The target is an HTH tetR-type domain-containing protein from Eubacteriales, possibly a single domain of it.

Target sequence: MSAERSISGNTRRQLISAIKQLMSTQSFRSIRVNDICDLCHINRKSFYYHYKDKFDLVNNVFYTEFILPASQKHYVSDWDLLSDMSRYMYGCKAFYRNALLIRGQNSFYDYFTATLESICAALAASSPGCTRNSAKFLSRMLASAFEYWLNEKDPLSPESFIATIRPLLLTSGKGLSAVAGYGSDFAALTPNA

Starting minibinder: MTAKEKAALAAAGDEFHAFLMSKLEKRAKKSSDGDDEDIEENAELQKRLTSDFEEALEDFLKE

Predicted starting complex, target first:
Amino acid sequence: MSAERSISGNTRRQLISAIKQLMSTQSFRSIRVNDICDLCHINRKSFYYHYKDKFDLVNNVFYTEFILPASQKHYVSDWDLLSDMSRYMYGCKAFYRNALLIRGQNSFYDYFTATLESICAALAASSPGCTRNSAKFLSRMLASAFEYWLNEKDPLSPESFIATIRPLLLTSGKGLSAVAGYGSDFAALTPNA
Amino acid sequence: MTAKEKAALAAAGDEFHAFLMSKLEKRAKKSSDGDDEDIEENAELQKRLTSDFEEALEDFLKE
């Protein structure tokens, strides 16, 4: 790996760490790019070299910290993937509680639901007549479950959370989890540049 | 997707949403004499999740 890539990677890690820190204590709306830059001791030009805006940075927290590492793993089932995702988000729940409130174009809510849609499509692949529309619907239901869970004062453990929602999704979409979903294409979804 | 399959999935979605609302109701009872901020936060979450569900259901049925 070249020294330029190492320096660029270090800057991206600093920016990710900074937005996570800021969003743990204040709303996304109140955070300015300058606040992030000041925390990292970089200028705005350096920020925009790496990320289009603060929406893009938030999405890249999830991409860098979960999607990329998860793409290098082999999951026996997509339930194991969802369990891994829930453990990761639980460890950063103050940040994700805030991030899931972001709506509109390029929002984390849209990125997260698109990620879940890819997973739900793989879970539904064994069901005749399952469509992109049904995967999209189920993904938004699952996103609601994550939002509820992360906003609890004392959230269930990730393991208990998944154990609670799994039977409901099995009942809701007969055949949804009939096949272990190898090769869901969730990693192909990169944050908008 | 057949109309029957679509109706079945919509009904399952209603059931899932009702489950989440039931959890919020239990949470509200737990804090009924508690912090006013908790009550307002619980109500705001309930409203947001209901709005999100209704939007998802409308989009799904529109197909």

Every structure here, and every gain, loss or tie, is a computational estimate rather than a measurement.

## Round 1: Asp38

Q: Would p.Asp38Met change the starting binder's predicted binding?

A: Essentially no. In the binder's second helix, Asp38 forms a salt bridge with target Lys153, whereas methionine simply rests against that lysine. The charge pair seems dispensable, and the starting design remains the current lead.

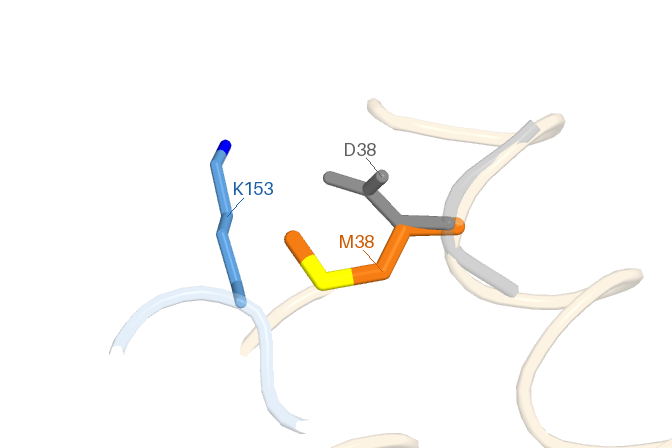
Close-up of p.Asp38Met with target Lys153, showing the old side chain in gray, the new in orange and the target in blue. Only one of the repeated predictions is pictured each time, with dashes for its possible hydrogen bonds; a bond that most other predictions lack is treated as absent in the text.

## Round 2: His17

Q: Is p.His17Trp a predicted gain, a loss or neutral?

A: A large loss. His17, in the first helix, has no lasting target contact, and tryptophan only grazes target Ser144. Binder Phe16 loses target Ala145, and binder Phe60 loses its backbone hydrogen bond to target Asn133. The bulky ring may disturb how the helices sit.

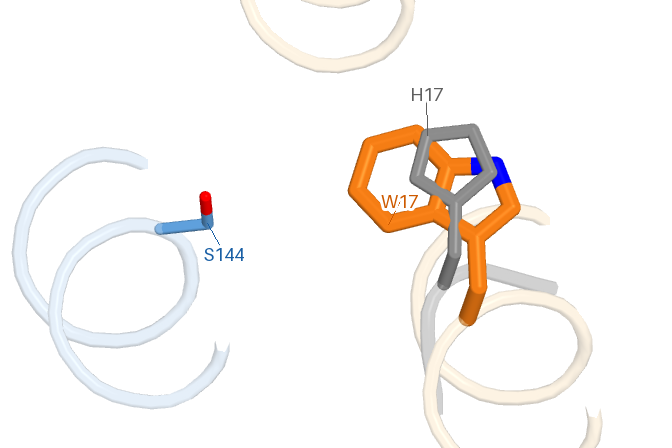
Close-up of p.His17Trp with target Ser144.

## Round 3: Phe60 and Glu63

Q: If the binder carried p.Phe60Arg/p.Glu63Gln, would its modelled binding strengthen?

A: No, it would weaken sharply, with no reliable placement on the target. In the current lead, Phe60 lies against target Asn133, Ser134 and Phe137, while the terminal Glu63 just brushes Asn133. Replacing an aromatic ring with a charge is the likelier cause, but the mutations are not separated here.

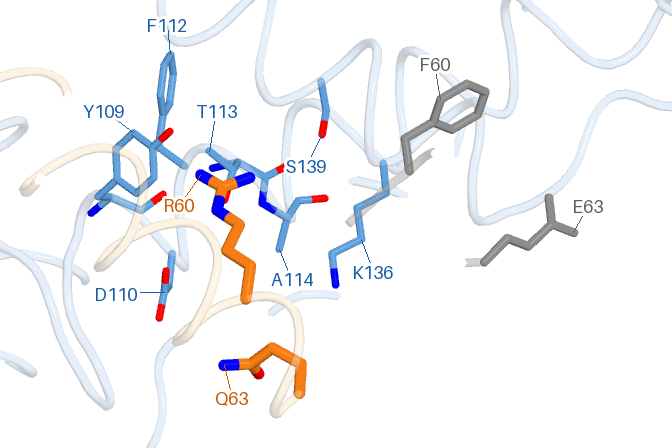
Close-up of p.Phe60Arg/p.Glu63Gln overlaid on the current lead's pose, with target residues including Tyr109, Phe112 and Lys136.

## Round 4: Phe53

Q: Is p.Phe53Thr likely to gain or lose affinity?

A: It is predicted to lose a great deal, and no convincing complex emerges. Phe53, in the second helix, nestles against target Phe137 and Met141. Small, polar threonine probably cannot cover this greasy patch.

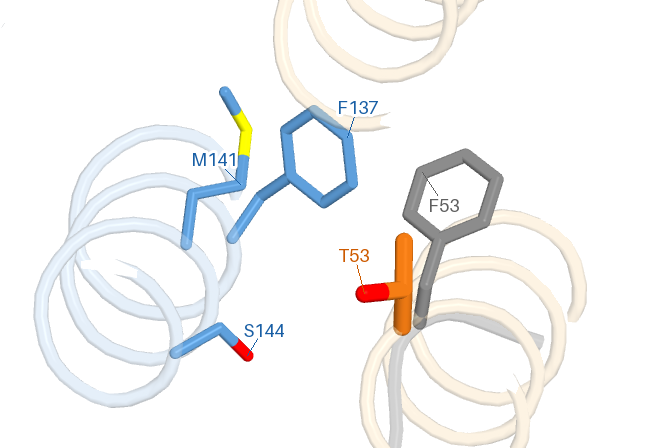
Close-up of p.Phe53Thr with target Phe137, Met141 and Ser144.

## Round 5: Gln46

Q: Good or bad for predicted binding: p.Gln46Met?

A: Good, and this variant becomes the current lead. Neither residue touches the target consistently from this spot in the second helix, so the contacts do not explain the gain. Methionine might help the binder's own fold.

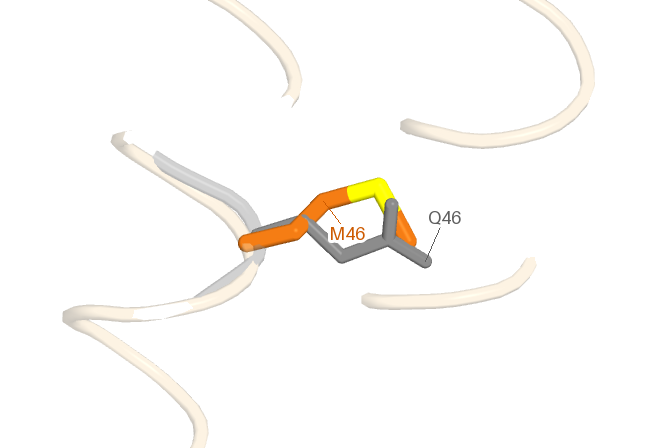
Close-up of p.Gln46Met, with no target residue near enough to draw.

## Round 6: Arg48

Q: Does p.Arg48Asp improve modelled binding?

A: No, it is far worse, and the binder's position becomes uncertain. Arg48, in the second helix, leans on target Leu101 and forms a salt bridge with target Glu147. Aspartate is shorter and would set a negative charge near that glutamate, which plausibly outweighs any attraction to nearby target Arg103.

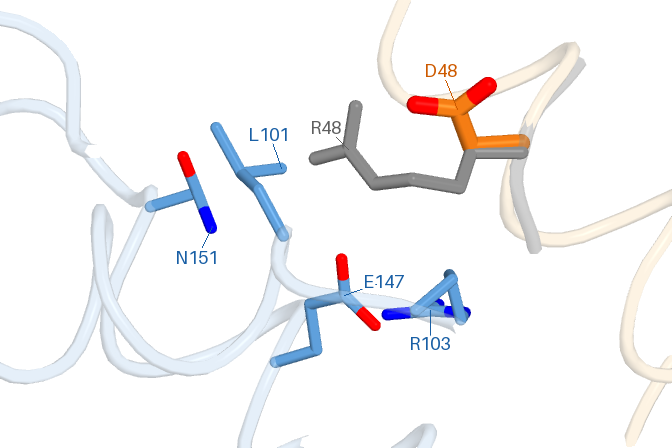
Close-up of p.Arg48Asp overlaid on the current lead's pose, with target Leu101, Arg103, Glu147 and Asn151.

## Round 7: Ala12

Q: Would p.Ala12Asn bind any differently from the current lead?

A: Yes, it is predicted to bind more weakly. Both residues meet target Ser172 from the first helix, so the contacts offer little explanation. Asparagine is larger, more polar and less suited to helices than alanine, and any of these could matter.

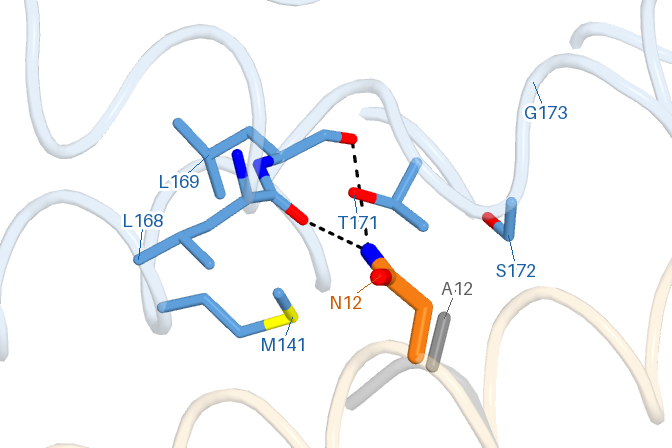
Close-up of p.Ala12Asn with target residues including Leu168, Leu169 and Ser172.

## Round 8: Phe19

Q: How should p.Phe19Leu be labelled for predicted binding: gain, loss or neutral?

A: Loss. Leucine keeps the contact that Phe19 makes from the first helix to target Leu168, but binder Phe60 loses its hold on target Ser134 and its hydrogen bond to Asn133. A smaller side chain may seat the binder less firmly.

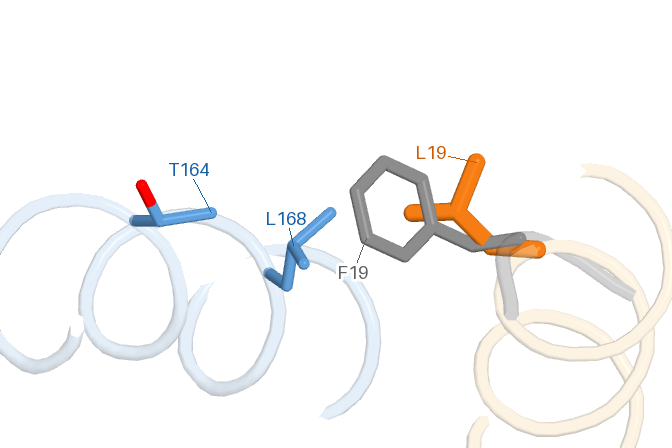
Close-up of p.Phe19Leu with target Thr164 and Leu168.

## Round 9: Phe53

Q: With p.Phe53Ile, would predicted binding get stronger?

A: No, much weaker. Isoleucine touches target Met141 and Ser144 but gives up Phe137, and binder Phe60 again loses Ser134 and the Asn133 hydrogen bond. Together with the threonine result, this suggests that the site needs a flat aromatic ring, with hydrophobicity alone falling short.

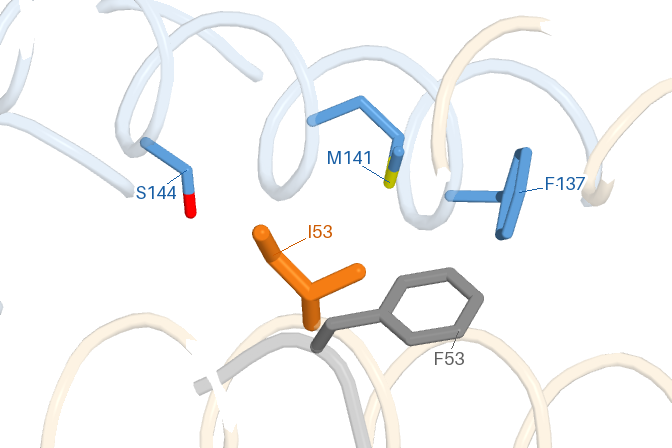
Close-up of p.Phe53Ile with target Phe137, Met141 and Ser144.

## Round 10: Glu63

Q: Should we expect p.Glu63Ser to gain or lose affinity?

A: Neither; predicted affinity holds, and the current lead stays. Like glutamate, the terminal serine touches target Asn133. It adds a hydrogen bond there while binder Phe60 loses its own, perhaps an even trade.

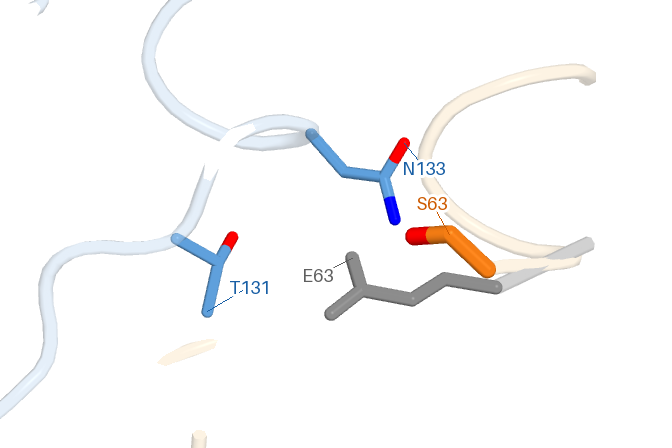
Close-up of p.Glu63Ser with target Thr131 and Asn133.

## Round 11: Leu9

Q: Is p.Leu9Trp good or bad for modelled binding?

A: Good, so it joins Met46 in the current lead. Leu9, early in the first helix, contacts target Ser134 and Phe137. Tryptophan keeps Ser134 and exchanges Phe137 for target Leu138 and Leu176. Its broad ring likely covers more nonpolar surface.

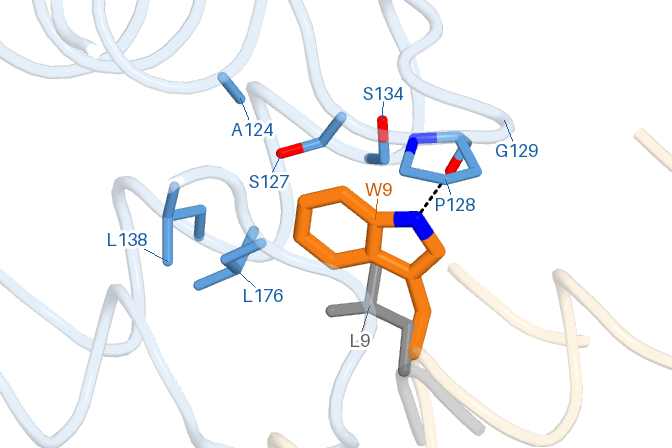
Close-up of p.Leu9Trp with target residues including Pro128, Ser134, Leu138 and Leu176.

## Round 12: Glu5 and Asp38

Q: Does p.Glu5Tyr/p.Asp38Trp make predicted binding better?

A: No, worse. In the first helix, Tyr5 reaches target Ala180 but lacks the hydrogen bond Glu5 makes to the backbone of target Gly129. Trp38 lies against target Glu152 and Lys153, and binder Asp35 takes over the salt bridge. Round 1 tolerates losing Asp38, so the missing hydrogen bond or the added bulk may be responsible; neither mutation is tested alone.

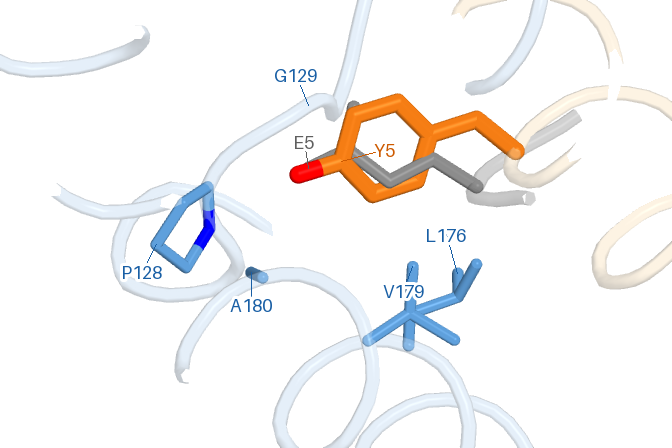
Close-up of p.Glu5Tyr with target residues including Gly129, Leu176 and Ala180.

## Round 13: Phe16 and Phe19

Q: Would p.Phe16Leu/p.Phe19Trp shift predicted binding relative to the current lead?

A: Yes, it strengthens it, and both mutations are carried forward. Phe16 contacts target Met141, Ala145, Leu168 and Leu169, of which leucine keeps only Met141. One helical turn away, Trp19 retains target Thr164 and Leu168 and adds Tyr148 and Ile165. The smaller residue may make room for the larger, though neither can be credited alone.

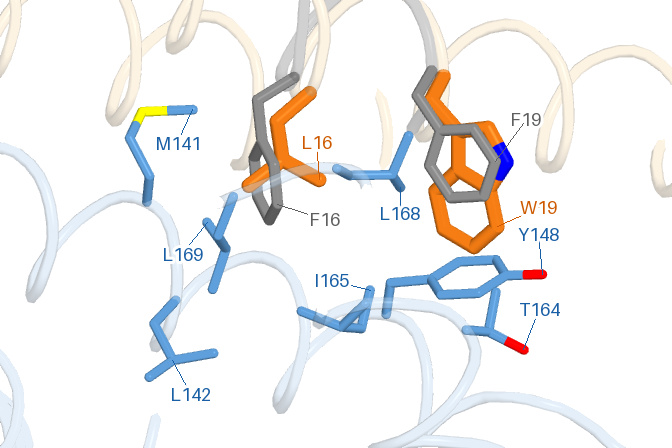
Close-up of p.Phe16Leu/p.Phe19Trp with target residues including Met141, Tyr148, Ile165 and Leu168.

## Round 14: Ala12

Q: On this current lead, is p.Ala12Asn a predicted gain, a loss or neutral?

A: A loss, as in round 7. Ala12 now touches target Lys174, whereas asparagine meets target Ser172. The same result on different backgrounds suggests that alanine's compactness or helix preference matters.

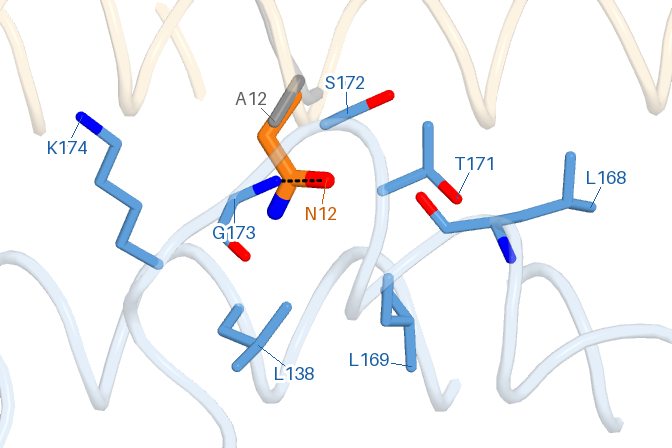
Close-up of p.Ala12Asn with target residues including Leu138, Ser172 and Lys174.

## Round 15: Trp9

Q: If the binder carried p.Trp9Phe, would its modelled binding strengthen?

A: No, it would weaken. In the current lead, Trp9 hydrogen-bonds to the backbone of target Pro128 and contacts Cys130, Ser134 and Leu138. Phenylalanine keeps Ser134 and Leu138 and picks up Ser172, but loses the others. Like leucine, it lacks tryptophan's breadth and ring NH, which may explain why both trail it.

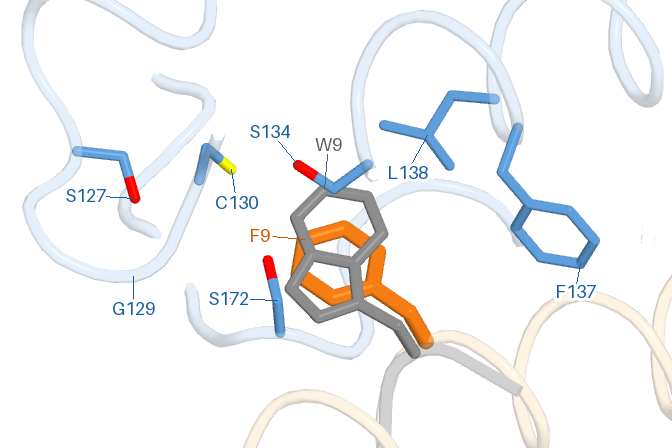
Close-up of p.Trp9Phe with target residues including Cys130, Ser134, Leu138 and Ser172.

## What the target asks of a binder

The best design overall carries p.Leu9Trp/p.Phe16Leu/p.Phe19Trp/p.Gln46Met. It has a confidently modelled interface and is predicted to bind far better than the start.

Its sequence: MTAKEKAAWAAAGDELHAWLMSKLEKRAKKSSDGDDEDIEENAELMKRLTSDFEEALEDFLKE

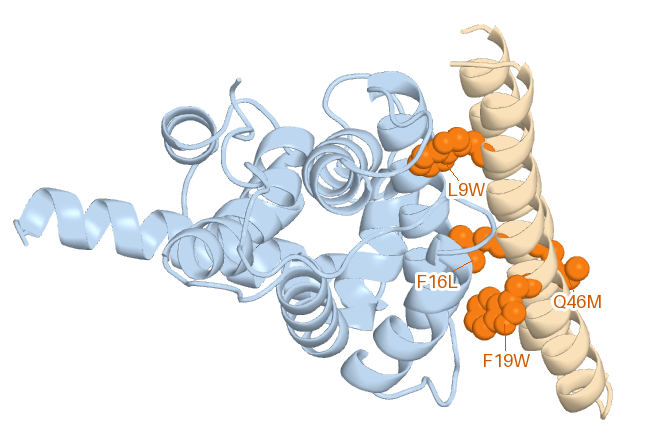
The whole final complex, with the target pale blue, the binder pale orange and the side chains that differ from the start as orange spheres.

On the binder's first helix, the predictions favor tryptophan at 9, beside target Pro128 and Leu138, and Leu16 paired with Trp19, spanning target Met141, Tyr148 and Leu168. On the second, they favor phenylalanine at 53, and probably at 60, against target Phe137, with arginine at 48 facing target Glu147. Met46 helps for unclear reasons. Binder Asp52, Glu55 and Asp59 form salt bridges with target Arg103 or Arg140, but their importance is untested.

Positions 38 and 63 each tolerate losing their negative charge. The predictions argue against asparagine at 12, tryptophan at 17, aspartate at 48, and smaller side chains at 9, 19 or 53.